# Side-chain chemistry of a nanobody against a helix-turn-helix regulator

How do you cover a surface where hydrophobic side chains sit among lysines and small polar groups? A binder has to bury the oily parts while compensating any polar group it strips of water. That was the problem posed by this largely helical site on a helix-turn-helix transcriptional regulator from Clostridioides difficile.

Here was the target sequence: MDQLLVLCKENLKKTIDYIHKNYSEDITVSNICNELQLNKSYFFSLFKKKSGYTFTNFLNKVRVEKNKKYLLKKDLSILDVAVLIGFNSQNYYSIIFKKFNNLTPIEYKNIYN

And here was the starting nanobody: QVQLVESGGGLVQPGGSLRLSCAASGFTLDDGDDQIMGWFRQAPGQGLEAVAAIFVESDGTYYADSVKGRFTISRDNSKNTLYLQMNSLRAEDTAVYYCAATVQYEESPNTIREYWGQGTLVTVSS

Backbone model:
Amino acid sequence: MDQLLVLCKENLKKTIDYIHKNYSEDITVSNICNELQLNKSYFFSLFKKKSGYTFTNFLNKVRVEKNKKYLLKKDLSILDVAVLIGFNSQNYYSIIFKKFNNLTPIEYKNIYN
Amino acid sequence: QVQLVESGGGLVQPGGSLRLSCAASGFTLDDGDDQIMGWFRQAPGQGLEAVAAIFVESDGTYYADSVKGRFTISRDNSKNTLYLQMNSLRAEDTAVYYCAATVQYEESPNTIREYWGQGTLVTVSS
Repeated sequence: MDQLLVLCKENLKKTIDYIHKNYSEDITVSNICNELQLNKSYFFSLFKKKSGYTFTNFLNKVRVEKNKKYLLKKDLSILDVAVLIGFNSQNYYSIIFKKFNNLTPIEYKNIYN
Repeated sequence: QVQLVESGGGLVQPGGSLRLSCAASGFTLDDGDDQIMGWFRQAPGQGLEAVAAIFVESDGTYYADSVKGRFTISRDNSKNTLYLQMNSLRAEDTAVYYCAATVQYEESPNTIREYWGQGTLVTVSS
């Protein structure tokens, strides 16, 4: 039991570290599982249960967090930042951003500029 | 084929209530995929505004500040139907309301698919 628990914690940490290192690239669950030698079904069970997020939702969280500094650039519109981190529209970027930051992108820009 | 069909719009007096419904069909989702369902609105001469959304995987919600405390988004998983309960309606809530959904596939997370309903008119007027 303790060894299995340690292994689960190590696999979660490796997954999270992979995402944080590679968030700006096209990464998929298949890429992570191949790189870390994990079974895909095991990955889904582990990641959702332990993190509380789907893979795609967690990737969005990391991208929003890592790229919110670009909202403070004078030359970039909110849509520019949304597209830079992979969103097709400002609408969904704003919804996801507010979920994780409790502020819209325009509010964030106004407060911290 | 993905379809979103809204209903429940109409004319209501200020302070009144309406419940919007959105019947969703044709979605195919696997483990790890993510779906957001929500309501957007467009008042005459105005841009599109996100009103409320639900993150299907976590039941987390989003509300625009202008509707917090008055509107409630919910979903019936067994009927694949999204609802917006609108209470304490005001003239400024007058708009065409659109049901919308986004799907983000875990095998192609940089591509977000958007689907839109036809819209249902809500008019708040004495």

Residues are numbered sequentially along each chain, without an antibody scheme. However plausible, these structures and binding effects were all computed, and none was measured. Each variant was compared with the parent sequence, meaning the best design up to that point.

## I112L

The I112L variant, in CDR3, was predicted to be a far weaker binder than the parent sequence. Ile112 had rested against the target's Phe87, its backbone hydrogen-bonded to Asn88. With leucine, no reliable binding pose emerged. Since both side chains are hydrophobic, shape probably mattered here.

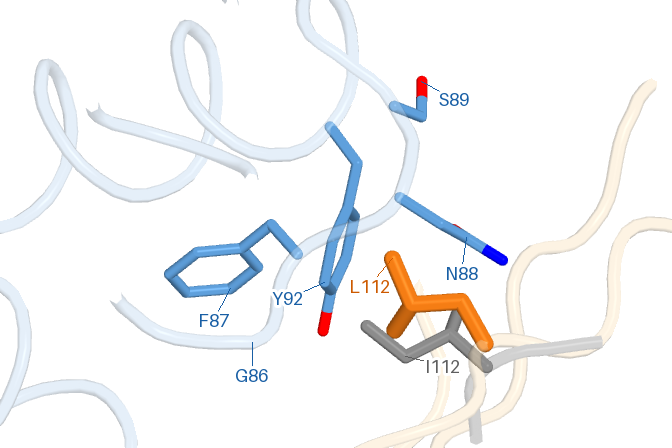
I112L near target Phe87, Asn88 and Tyr92, with the old side chain gray, the new one orange and target residues blue. Each close-up shows one of several predicted models, with close polar atoms joined by dashes; some don't hold up in repeat predictions, and the text doesn't count them.

## E57W

In the prediction, E57W probably impaired recognition of the target. Glu57, in CDR2, had touched target Thr54 and hydrogen-bonded through its backbone to Lys48. The variant could not be placed confidently, perhaps because a bulky indole suited this polar patch poorly.

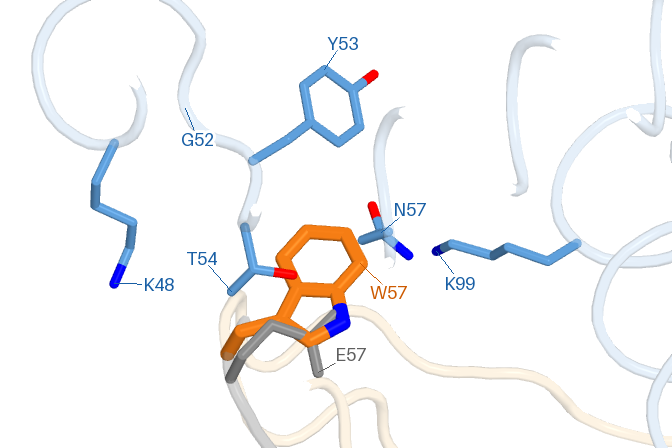
E57W beside target Lys48, Thr54 and Asn57.

## N110K

Relative to the parent sequence, N110K weakened the modelled association. Asn110, in CDR3, had hydrogen-bonded to the target's Asp26 and Arg63, whereas the variant had no dependable pose. An amide both donates and accepts hydrogen bonds; lysine only donates, and Arg63 may have repelled it.

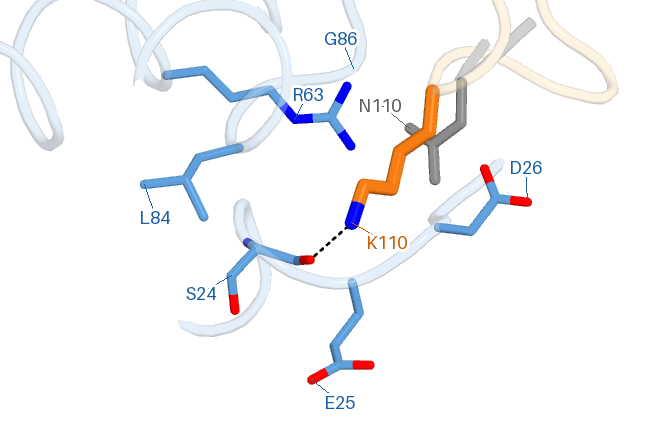
N110K near target Asp26 and Arg63.

## E107G

The E107G variant was expected to associate far less readily than the parent sequence. Glu107, in CDR3, had made a salt bridge to target Lys40 and a hydrogen bond to Ser30. Glycine left the pose uncertain, plausibly by removing those interactions and loosening the loop.

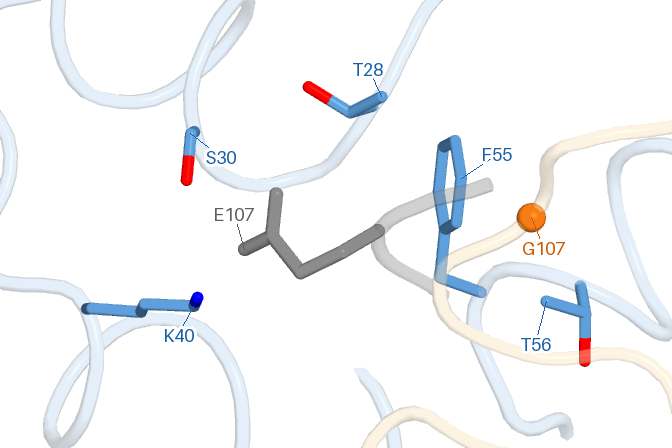
E107G laid onto the earlier design's pose, near target Ser30 and Lys40.

## F55P

Predicted binding by the F55P variant resembled that of the parent sequence, which was kept. The binder's Phe55, in CDR2, had lain against target Ile95, Ile96 and Lys99. Proline made no lasting contact, while elsewhere binder Asp34 and Gln104 gained hydrogen bonds to target Tyr92. Either the ring contributed little or those adjustments compensated.

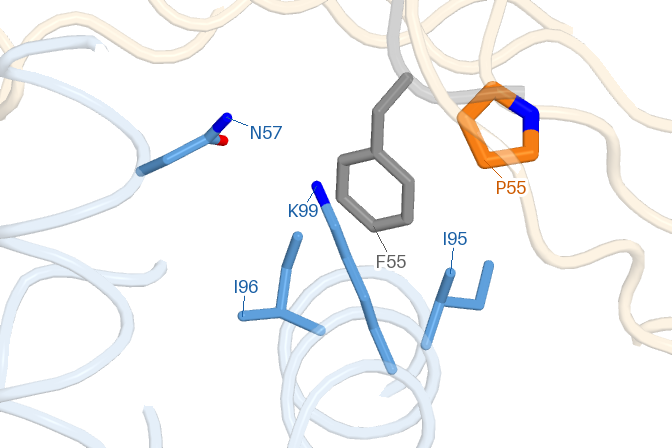
F55P facing target Ile95, Ile96 and Lys99.

## E114L

The E114L variant was computed to be a much weaker binder than the parent sequence. Glu114, in CDR3, had hydrogen-bonded to target Ser89 and leaned on Tyr92. No convincing complex emerged with leucine, possibly because its side chain could not accept that hydrogen bond.

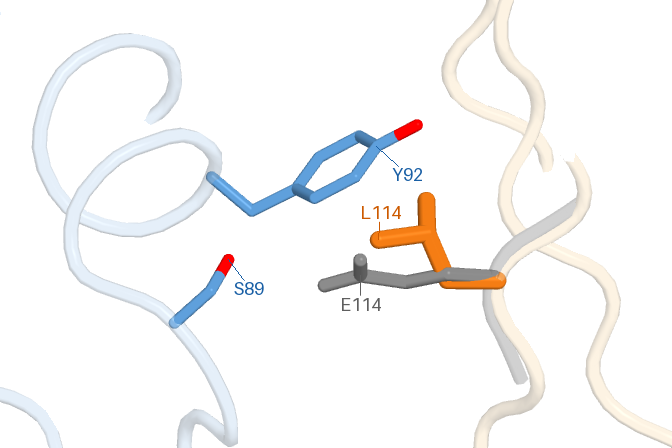
E114L laid onto the earlier design's pose, beside target Ser89 and Tyr92.

## F55E

As modelled, F55E probably left recognition intact, and the parent sequence stayed. Glutamate gave up the ring's contacts with target Ile95 and Ile96 but still lay against Lys99, now forming a salt bridge. As with proline, the aromatic ring appeared dispensable.

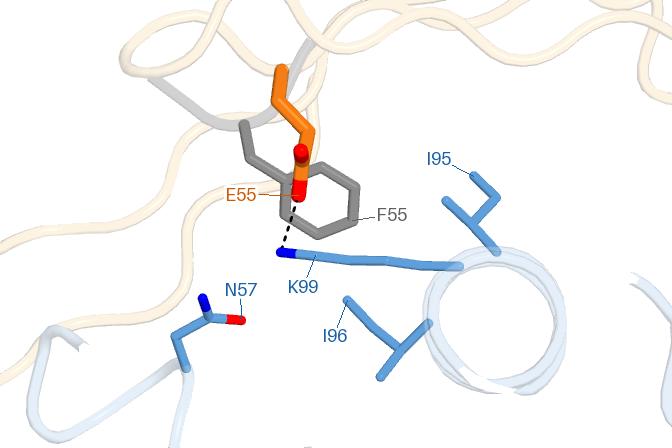
F55E facing target Ile95, Ile96 and Lys99.

## S58D

Compared with the parent sequence, S58D strengthened the predicted association, and it was carried forward. Ser58, in CDR2, had only grazed target Lys99; aspartate formed a salt bridge with it. That charge pairing was the likeliest explanation, although binder Gln104 and Ile112 also gained contacts with target Tyr92, and some packing against target Ile95 and Ile96 was lost.

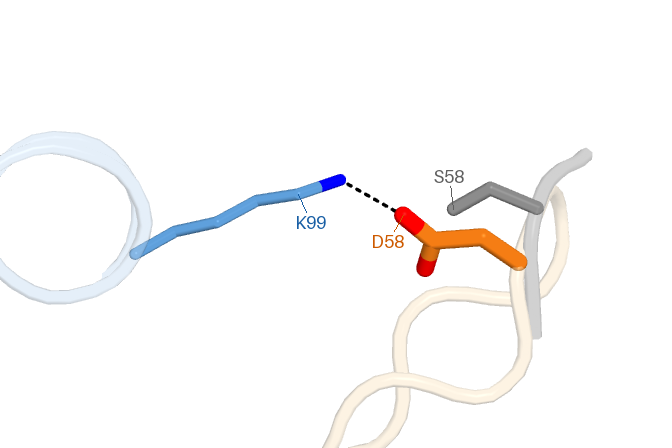
S58D next to target Lys99.

## Q104A

The Q104A variant was predicted to associate less readily than the new parent sequence. Gln104, in CDR3, had sat against target Thr56 and hydrogen-bonded to Asn60 and Tyr92. Alanine hardly reached the surface, and binder Ile112 also lost its hold on target Phe87 and Asn88. The long polar side chain may have helped seat the loop.

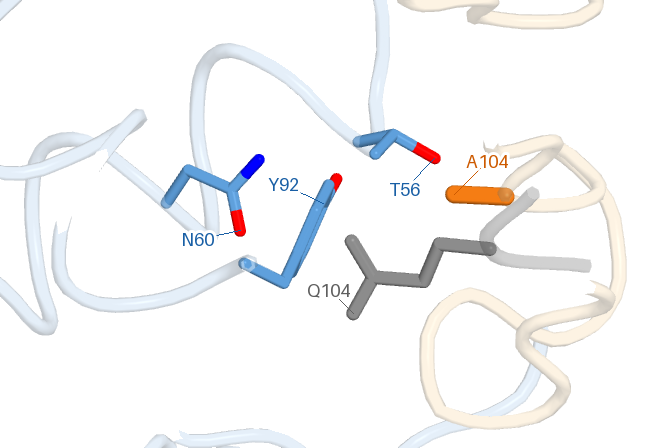
Q104A among target Thr56, Asn60 and Tyr92.

## G32D

Computed binding by the G32D variant was close to that of the parent sequence, so the substitution was set aside. The backbone of Gly32, in CDR1, had hydrogen-bonded to target Thr56, whereas aspartate found no consistent partner. Binder Glu106 and Pro109 now touched that threonine, perhaps making up the difference.

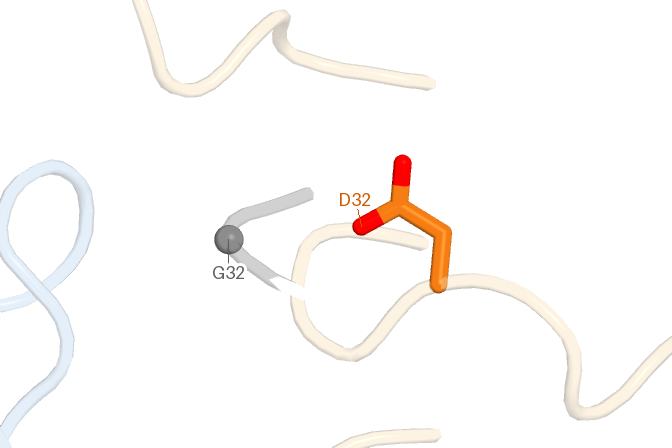
G32D, with the old binder laid onto the new pose and no target residue close enough to draw.

## Q104I

The Q104I variant was a far weaker predicted binder than the parent sequence. Isoleucine could not reproduce glutamine's hydrogen bonds to target Asn60 and Tyr92, and no trustworthy pose was found. Taken with alanine, this suggested that the amide mattered and that branched hydrophobic bulk added a further penalty.

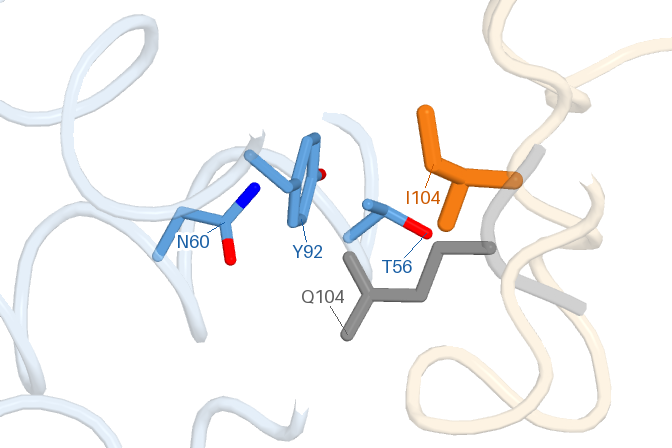
Q104I among target Thr56, Asn60 and Tyr92.

## D34I

By the prediction, D34I probably enhanced recognition greatly, and it joined S58D in the parent sequence. Asp34, in CDR1, had only brushed target Thr54, Thr56 and Asn57, and isoleucine made no persistent contact, so direct contacts did not explain the gain.

Elsewhere, binder Gln35 settled against target Tyr92, and binder Ala50 and Tyr62 regained target Ile95. Perhaps removing a poorly paired charge, or reshaping CDR1, let the neighbouring surface fit better.

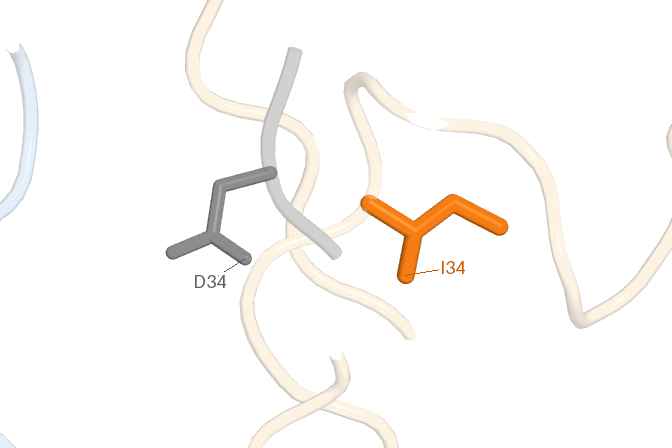
D34I, with the old binder laid onto the new pose and no target residue near enough to show.

## T111N

Relative to this parent sequence, T111N did not appreciably alter the modelled association and was not adopted. Neither side chain engaged the target steadily, which probably explained why this CDR3 position tolerated the exchange.

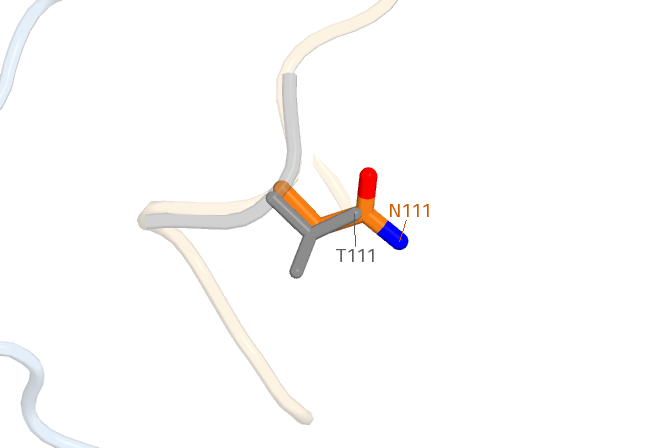
T111N, with no target residue close enough to draw.

## E106A

The E106A variant was expected to associate about as readily as the parent sequence, which remained in place. Glu106, in CDR3, had touched target Phe44 and hydrogen-bonded to Thr54 and Thr56. Alanine kept only the Phe44 contact. Those hydrogen bonds may barely have repaid the cost of taking a carboxylate out of water.

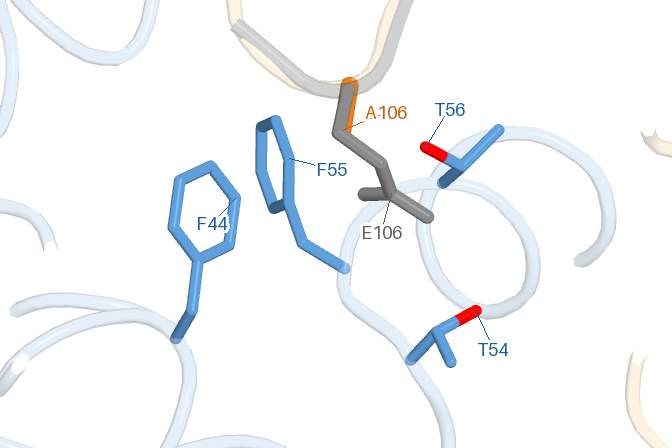
E106A near target Phe44, Thr54 and Thr56.

## E57D

Predicted binding by the E57D variant roughly matched that of the parent sequence, and glutamate was retained. By now, binder Glu57 had a salt bridge to target Lys48 and hydrogen bonds to target Asn57 and the Thr54 backbone. The shorter aspartate kept only the Asn57 bond. Set against tryptophan, this suggested that modest size and polarity mattered more than reach.

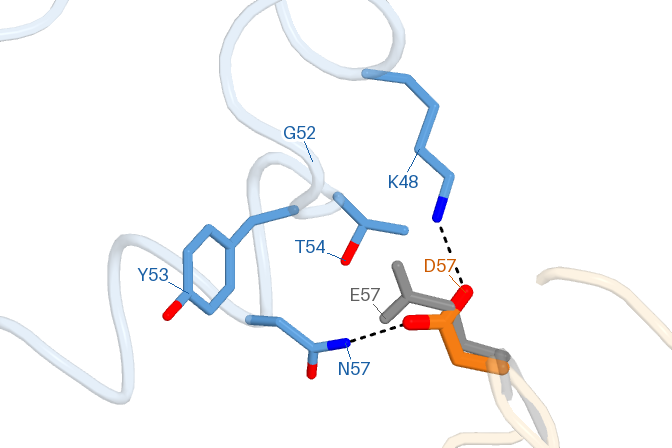
E57D beside target Lys48, Thr54 and Asn57.

## F55K

The F55K variant was modelled as a far weaker binder than the parent sequence. Binder Phe55 had rested on target Ile95 and Lys99; with lysine, the complex could not be placed reliably. Proline and glutamate had been tolerated, albeit in an earlier parent sequence, so repulsion from Lys99 seemed a likelier cause than loss of the ring.

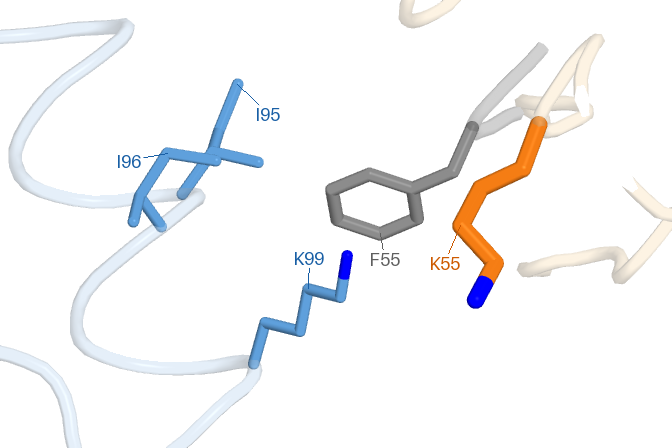
F55K facing target Ile95, Ile96 and Lys99.

## I112V

In the computation, I112V probably impaired recognition severely. Binder Ile112 had fitted against target Phe87, Asn88 and Tyr92, with a backbone hydrogen bond to Asn88. Valine, one carbon smaller, retained only the Tyr92 contact. Together with leucine, it implied that both the length and the branching of isoleucine counted.

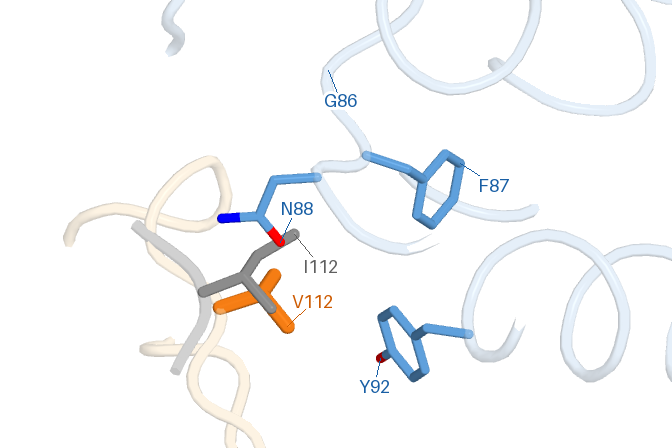
I112V near target Phe87, Asn88 and Tyr92.

## The design carrying S58D and D34I

The best design overall combined S58D and D34I. It was predicted to bind far better than the starting nanobody, with moderate confidence in its interface.

Here was its sequence: QVQLVESGGGLVQPGGSLRLSCAASGFTLDDGDIQIMGWFRQAPGQGLEAVAAIFVEDDGTYYADSVKGRFTISRDNSKNTLYLQMNSLRAEDTAVYYCAATVQYEESPNTIREYWGQGTLVTVSS

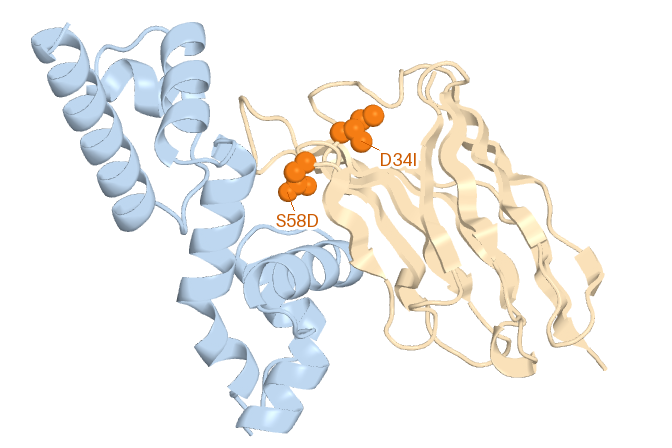
The whole final complex, with the target pale blue, the binder pale orange and the S58D and D34I side chains as orange spheres.

So what did this target want? In CDR3, the predictions favored isoleucine at 112 against target Phe87, Asn88 and Tyr92, and glutamine at 104 reaching target Asn60 and Tyr92. They also preferred asparagine at 110, by target Asp26 and Arg63, and glutamates at 107 and 114, though each faced only one alternative. Binder Glu107 ended up against target Val29 and Phe44, so its early salt bridge may not have been what mattered.

Elsewhere, the predictions favored aspartate at binder position 58, paired with target Lys99, and isoleucine over aspartate at 34, apparently for indirect reasons. Binder Ile36, Phe40, Ala50 and Tyr62 covered target Ile95 but were never varied, while positions 32, 106 and 111 tolerated the substitutions tried.

The things to avoid, on these predictions, were lysine at binder positions 55 and 110 near the target's own positive charges, a bulky aromatic at 57, glycine at 107, nonpolar replacements at 104 and 114, and even conservative substitutions for Ile112.